The nanobody covers a largely helical surface in the C-terminal part of DNA-3-methyladenine glycosylase II from Coriobacteriia, a stretch rich in aromatic and aliphatic side chains with a few glutamates among them. Every structure and outcome here is computed, and nothing has been measured.

The target sequence is: MKYIGDLEYSRPESAFHSLAHSIIEQMLSMKAGRAIESRLRELCDGDYTPECIAGIPAENIKSCGMSFRKVQSLKTLAEYALANDLESLAELPDEDVYKTLVQLPGIGKWTCDMFLLFYLGRPDILPVEDGALRQAFEWLYGAPIVSKEVQAVVCSLWRPYSSTAVRYLYRALNTGLVKEFAQPEMLWS

The starting nanobody is: DVQLQESGGGSVQAGGSLTLSCTASGLTSPPAGMGWYRQAPGKERELIATIIGFIMKIYKDSVQGRFIITRDNTGDNTKSTVTLQMNRLKPEDTAVYYCNTASLKELKETWGQGTRVTVSS

The predicted pose of the binder on its target:
């Protein structure tokens, strides 16, 4: 019986797209975020680039269904991307990526974690603040990942390669395995 | 109490293979994971491979593609056996290898006594 195979993930088109996607999705369901992102792509003739986001009036972007704060975060990110090579973040250690990105309004730890995990492919990202990870972890282990005692045991099993386990858990959630089975032991027998 | 029995260590020439085995017995709940660590003299203990369930596998980068961790799904719920197949061994792989298991129900780890692996150049 196999429900979880080799790890696969979809890498965003660019660093800009990765960060913009995460800003749009903050505090939203994936469905709501995708609807907003689809409208933004239409506004930008199929692809929201830094040039498009920086150039379009804020009101037009807001009409896609975003809060004013998200619009300003997106515009600031776009201005930053026009002045700086976002792809060069790949050359920095994780801590320096965090330091660089959190200077931008509306970018916090969660957005940085998603960028490091899914775009830069870093090996030891453990985004304990993420609701999807919390859900999948409780499904796998029956314990809350936010507990420091639980984290200490998990770190001995996963670190310094936590991203591999995290990607497995996200895949289990995305394929519906978490919803179909109360506990993962049922997947193996 | 949980007990770990390790086997399979020894000496081999560079390029050779060894298989390590570890059986956890006395389990009262499914382990959160089982794995292998190693420690060379004067160095810190480092993770080599962990298996979670039967298919979620984590490897140290330098052993990826050379080492294969598997877990036996036969036997009763009080035992679990993991195997580490070590291929294309290098002198740098020389260390004491320790089996490890962890329980999130009991919030504790259990370690084996270690098995020595020596790879000659």

Numbering runs sequentially along each chain, without an antibody scheme. Mutations are always in the binder, and residues numbered 137 or higher are always the target's.

In the starting model, CDR2 lays Ile52, Met56 and Ile58 across a patch that includes the target's Leu140, Trp158, Tyr161 and Tyr168. CDR3 puts Leu104 and Leu107 against Val150 and its neighbours, and Ala32 in CDR1 makes a backbone hydrogen bond to Tyr141. Each mutant is made from, and compared with, the best design so far, the incumbent.

The first mutant carries G53S and I58M, and its predicted binding is greatly diminished. In CDR2, Gly53 only grazes Trp188, while Ile58 rests on Trp158, Tyr161 and Thr164. Methionine is more flexible and may fill that space less well, but the mutant has no reliable docking from which to judge.

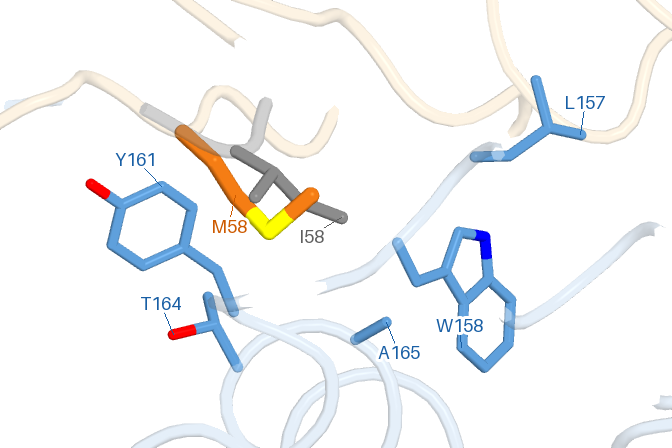
I58M is shown with the target's Trp158, Tyr161 and Thr164, with the old side chain gray, the new one orange and target residues blue. Each close-up shows one of several predicted models, with close polar atoms joined by dashes; the text counts only contacts that most of the models share.

For modelled binding, I58L with L104H is strongly detrimental. Leucine moves the side-chain branch at 58, and histidine puts a polar ring where Leu104 meets Tyr141, Val150 and Val153. No convincing complex emerges, and either mutation could be responsible.

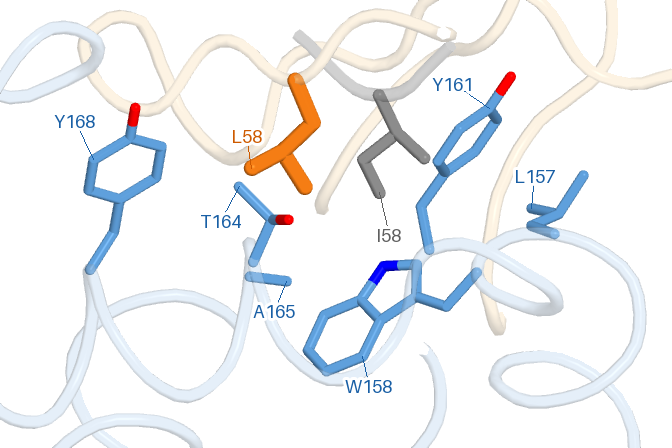
I58L is shown beside the target's Trp158, Tyr161 and Thr164.

Next come G33S, I55H and L107I, and expected affinity worsens sharply. In the incumbent, Gly33 brushes Leu157, Ile55 touches the target's Ile4, and Leu107 lies on Glu149 and Val150. The mutant cannot be placed with confidence, so its contacts offer no explanation.

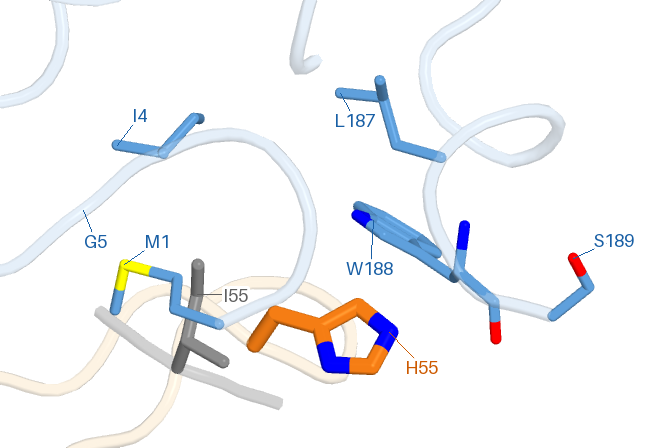
I55H is shown near the target's Ile4, Leu187 and Trp188.

The T50Q, I52T variant is predicted to bind worse than the incumbent. Thr50 lies against Leu157 and hydrogen-bonds to its backbone, whereas Gln50 hardly reaches it. Thr52 takes over both contacts in a different pose, but gives up the packing of Ile52 on Leu140 and Trp158. A small polar residue is probably poor cover for those hydrophobic side chains.

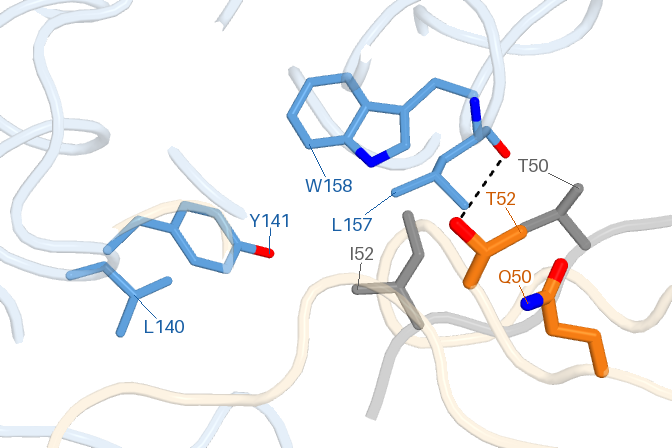
T50Q and I52T are shown with the target's Leu140, Leu157 and Trp158.

With M56L, K57V and I58L, computed binding is much diminished. Met56 normally reaches Ala165, Tyr168 and Leu169, Lys57 skims Thr164 and Tyr168, and Ile58 covers Trp158 and Tyr161. The new residues are all hydrophobic, yet no dependable pose results, which suggests that shape matters along this stretch.

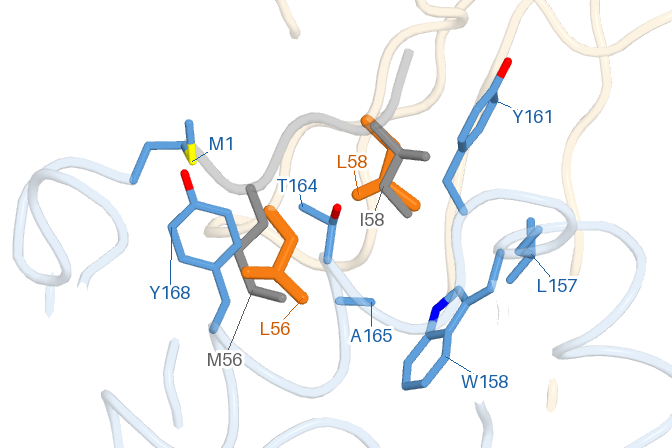
M56L and I58L are shown with the target's Trp158, Tyr161, Ala165 and Tyr168.

Pairing G53S with F54P is predicted to be beneficial, and this mutant becomes the incumbent. The contacts do not explain it: neither new residue touches the target steadily, the Phe54 contact with Trp188 is gone, and Ile52 lets go of Leu140. Replacing a glycine and adding a proline may stiffen CDR2 usefully. Ser53 is evidently acceptable here, which points suspicion for the first mutant toward Met58.

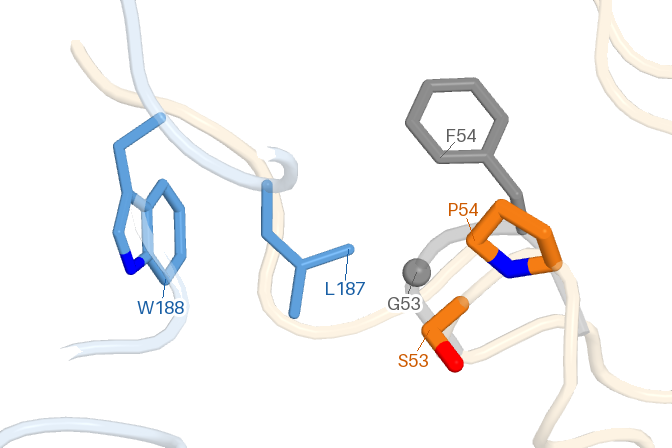
G53S and F54P are shown beside the target's Leu187 and Trp188.

P30Y and L107N follow, with a large drop in predicted affinity. Pro30 in CDR1 has no stable contact to lose, but asparagine takes away the hydrophobic side chain that Leu107 offers to Val150 and Glu149. That is a plausible cost, though there is no trustworthy model to confirm it.

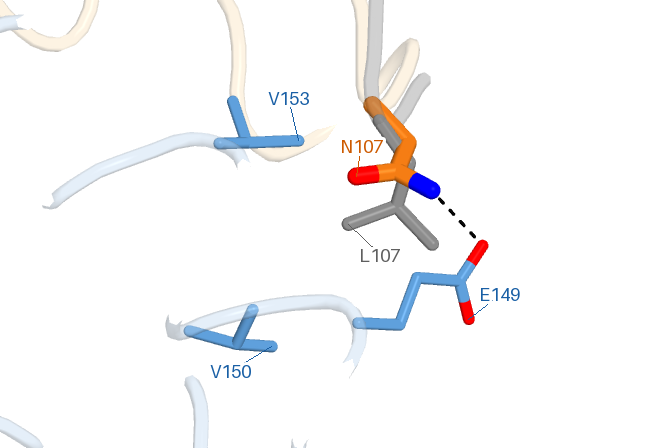
L107N is shown with the target's Glu149, Val150 and Val153.

The P31D, I55M variant comes out worse in the prediction. Asp31 just reaches Tyr141, where Pro31 had no steady contact, and Met55 stays as marginal to Tyr168 as Ile55. The binder gains contacts with Pro160, Leu187 and Trp188, but its Leu104 comes off Val150 and Val153, a loss that may outweigh them.

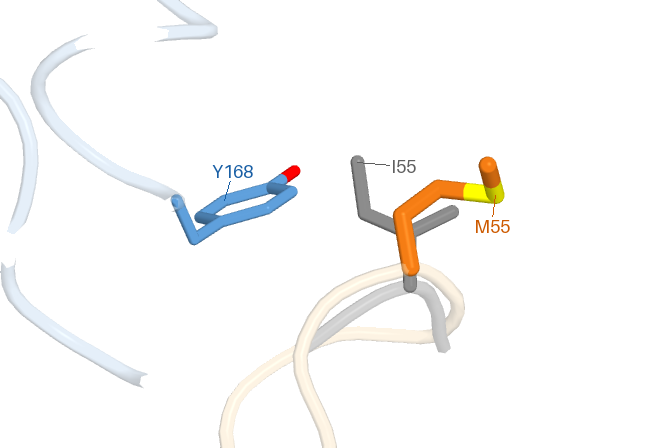
I55M is shown near the target's Tyr168.

In the mutant with S53T, I55F and E109T, predicted binding is enhanced, and all three are carried forward. Thr53 and Phe55 both settle against Leu187, which their predecessors did not engage, and Thr109 in CDR3 keeps the hydrogen bond that Glu109 made to Ser156. The binder's Pro54 also meets Leu187, Arg71 meets Trp188, and Leu47 meets Pro160. Better cover of the target's hydrophobic C-terminus is a likely reason, although no single mutation can claim it.

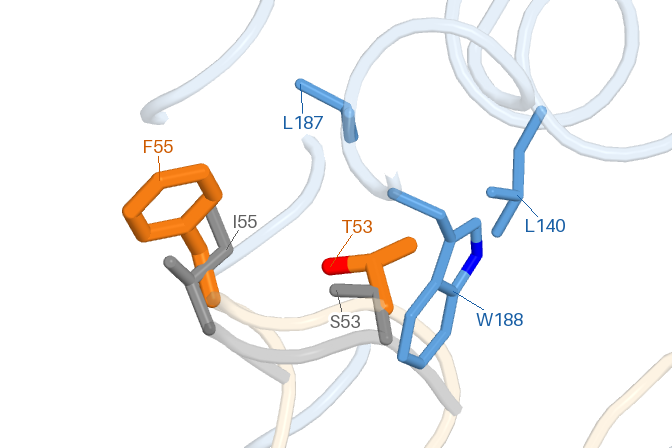
S53T and I55F are shown with the target's Leu140, Leu187 and Trp188.

The combination of T50N, I51V and S103R is computed to be detrimental. Asn50 preserves the hydrogen bond to the Leu157 backbone but not the packing that threonine adds. Val51 still touches Trp188, and Arg103 is as peripheral to Val153 as Ser103. Leu107 also loses Val153 and Thr109 its bond to Ser156, so several small losses may add up.

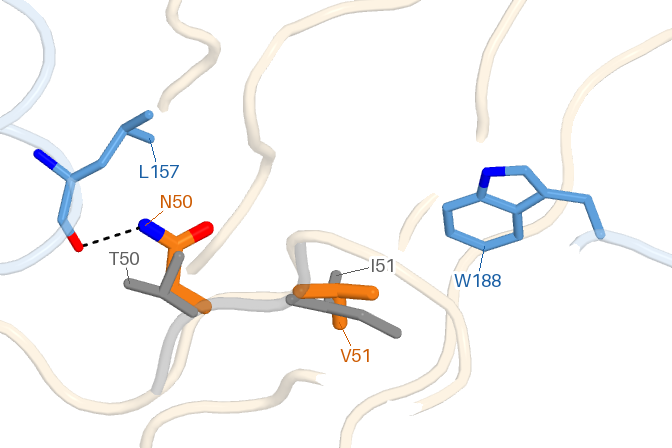
T50N and I51V are shown with the target's Leu157 and Trp188.

Then come I51L, T53R and L107E, and modelled affinity falls steeply. Leu51 holds on to Trp188, while Arg53 trades Leu187 for Trp188 and a backbone hydrogen bond with Tyr141. Glu107 abandons Val150 and Val153 and sits close to Glu149, where like charges should repel. The binder also loses the Ala32 bond to Tyr141 and the Met56 contact with Leu169.

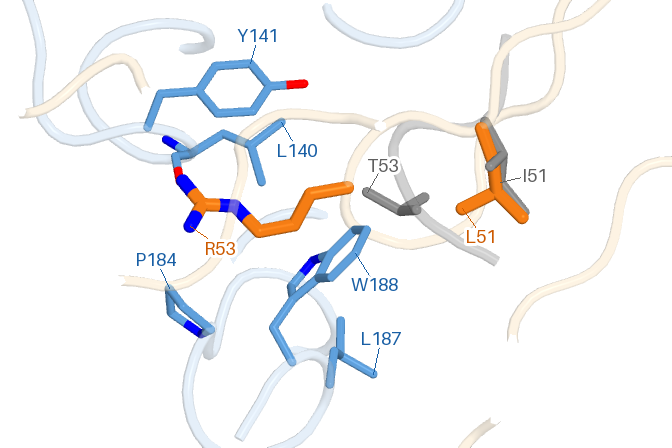
I51L and T53R are shown with the target's Tyr141, Leu187 and Trp188.

The L104P, L107V variant is expected to bind worse than the incumbent. Leu104 by now contacts Phe137, Tyr141, Val150, Val153 and Val154, but proline misses Val150 and Val153. Val107 loses the same valines and retains only Glu149. CDR1 rearranges too, with Ala32 leaving Tyr141 for Trp158. The shorter side chains seem unable to cover the valine patch.

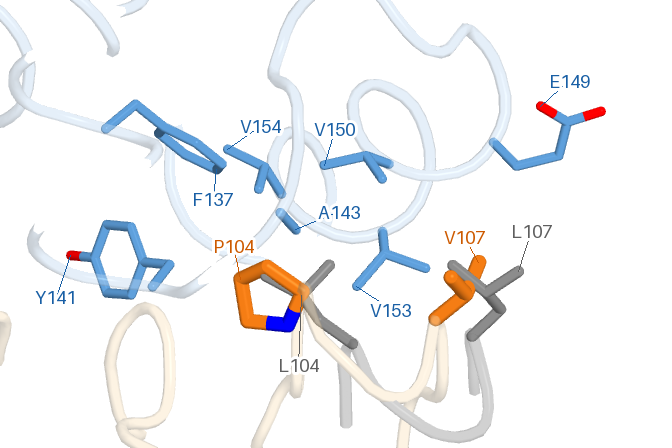
L104P and L107V are shown with the target's Tyr141, Glu149, Val150 and Val153.

With T50K, I52Y and T109L, predicted binding is severely diminished. Lysine and tyrosine add bulk where Thr50 and Ile52 fit against Leu157, Leu140 and Trp158, and leucine cannot make the side-chain hydrogen bond of Thr109 to Ser156. Crowding is a reasonable guess, but no credible pose is found.

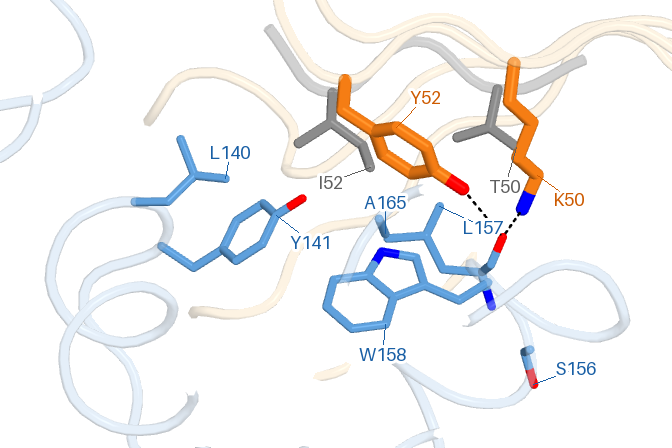
T50K and I52Y are shown with the target's Leu140, Leu157 and Trp158.

For computed binding, the set G33R, I52P and L104D is highly detrimental. Arginine needs far more room than Gly33 takes beside Leu157, proline constrains the backbone where Ile52 meets Trp158, and aspartate brings a short, charged side chain to the hydrophobic site of Leu104. The docking is too uncertain to separate these effects.

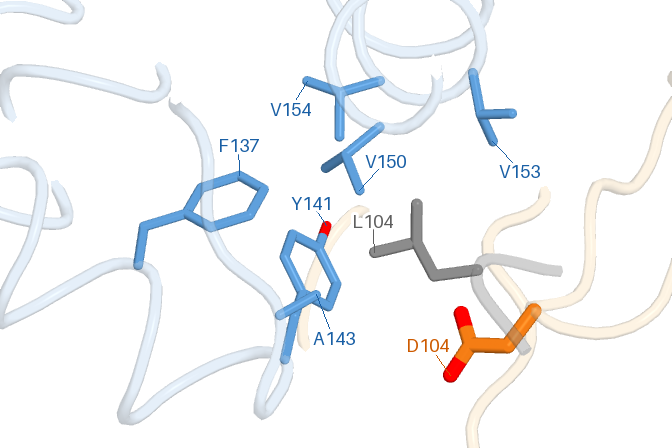
L104D, with the variant laid onto the earlier design's pose, is shown among the target's Phe137, Tyr141, Val150 and Val153.

M34I and I52Y come next, and expected affinity is much worsened. Ile34 loses the faint contact of Met34 with Leu157. Tyr52 lies on Trp158 and hydrogen-bonds to it and to the Leu157 backbone, but leaves Leu140. Meanwhile Thr53 parts from Leu187, Ile58 from Trp158 and Thr109 from Ser156. The ring appears to win its hydrogen bonds at the expense of the surrounding fit.

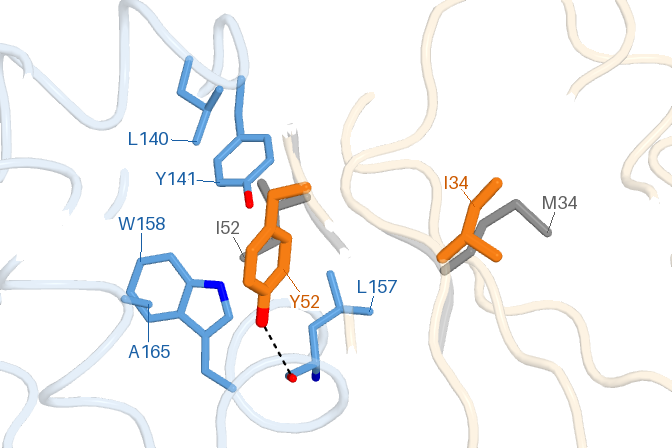
M34I and I52Y are shown with the target's Leu140, Leu157 and Trp158.

The I52L, L104R, L107I variant is predicted to bind better, and it becomes the incumbent. Leu52 keeps Leu140 and Trp158. Arg104 leaves the valines but stays on Tyr141, hydrogen-bonds to the backbones of Trp139 and Leu140, and forms a salt bridge with Glu185. Ile107 moves off Glu149 to cover Tyr141, Ala143, Val150 and Val153. The pose shifts, with Ala32 losing its bond to Tyr141 and the framework's Tyr37 switching its hydrogen bond from Ser156 to Leu157. The CDR3 mutations may be complementary, with isoleucine covering the valines while arginine reaches polar partners.

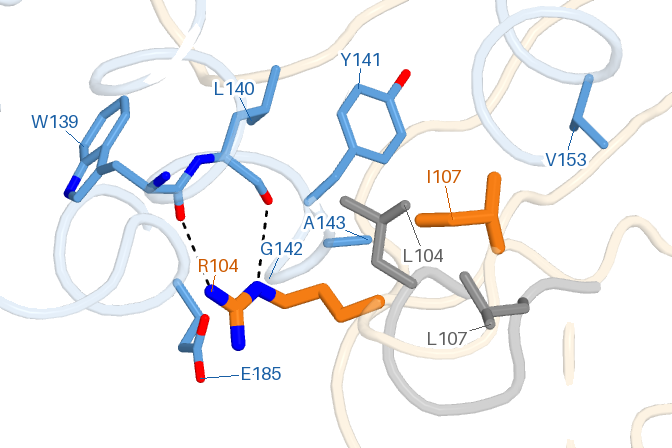
L104R and L107I are shown with the target's Trp139, Leu140, Tyr141, Val153 and Glu185, with the old binder laid onto the new pose.

In the mutant with L52I, F55I and M56F, modelled binding is markedly diminished. Ile52 keeps Leu140 but loses Trp158, and Ile55, like Phe55 in this pose, is marginal to the interface. Phe56 adds Leu140 and Ala165 to the Tyr168 and Leu169 contacts of methionine, yet neighbouring Lys57 loses its backbone hydrogen bond to Tyr168. Since Ile52 served earlier incumbents, the larger ring at 56 may be displacing the loop.

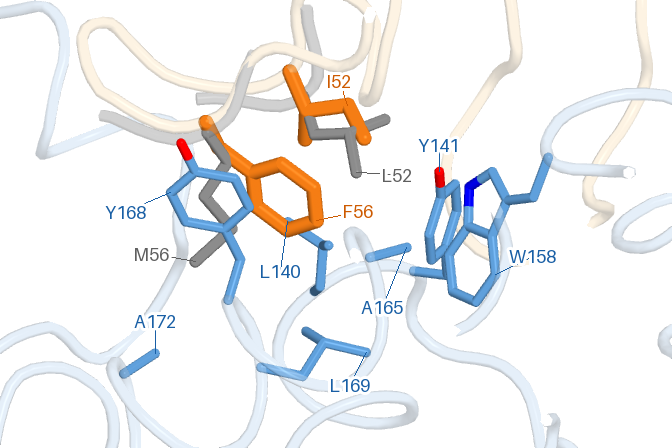
L52I and M56F are shown with the target's Leu140, Trp158, Tyr168 and Leu169.

Combining L52M, I58S and R104I is predicted to be very detrimental. Met52 keeps Trp158 but swaps Leu140 for Ala165. Ser58 hydrogen-bonds to Thr164 and the Tyr161 backbone, but no longer packs against Thr164 or Ala165. Ile104 returns to Phe137, Val150 and Val154, staying on Tyr141 but forfeiting the arginine's hydrogen bonds and salt bridge. The pose shifts and Tyr37 reverts to Ser156, so the loss may reflect the whole rearrangement.

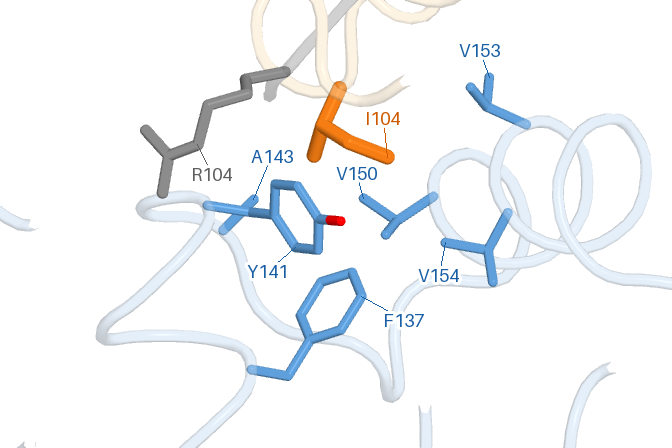
R104I is shown with the target's Phe137, Tyr141, Val150 and Val154, with the old binder laid onto the new pose.

The best design overall carries I52L, G53T, F54P, I55F, L104R, L107I and E109T. Its interface is modelled confidently, and it is predicted to bind far better than the start.

Its sequence is: DVQLQESGGGSVQAGGSLTLSCTASGLTSPPAGMGWYRQAPGKERELIATILTPFMKIYKDSVQGRFIITRDNTGDNTKSTVTLQMNRLKPEDTAVYYCNTASRKEIKTTWGQGTRVTVSS

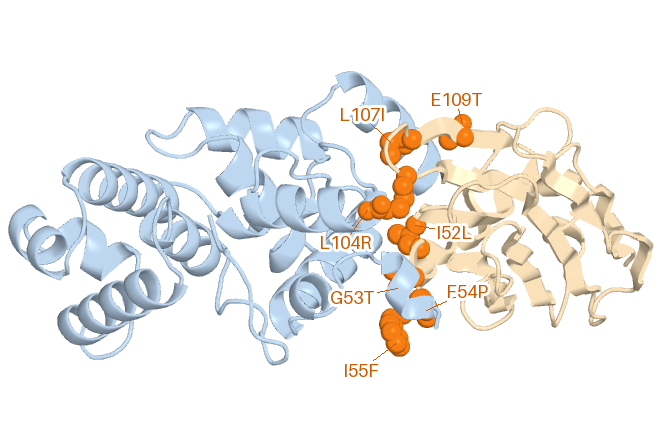
The whole final complex is shown with the target pale blue, the binder pale orange and the side chains that differ from the start as orange spheres.

The predictions favor a binder that covers this surface with closely fitted hydrophobic side chains, though the evidence comes from grouped mutations. In CDR2, that means leucine or isoleucine at 52 against the target's Leu140 and Trp158, methionine at 56 on Tyr168 and Leu169, and isoleucine at 58 by Tyr161 and Thr164. Ile51, Thr53 and Pro54 cover Leu187 and Trp188. In CDR3, the preferred pairing is arginine at 104, long enough to lie on Tyr141 and reach the backbone and Glu185, with isoleucine at 107 over Val150 and Val153. The framework contributes Tyr37 at Leu157 and Leu47 at Trp158.

The models argue against an acid at 107 near Glu149, short or polar pairs that leave the valines bare, and aromatic rings at 52 or 56. Every mutant that replaces Gly33, Thr50 or Ile58 is also predicted to bind worse. New hydrogen bonds look useful here when the surrounding hydrophobic surface stays covered, and a poor trade when they cost that packing.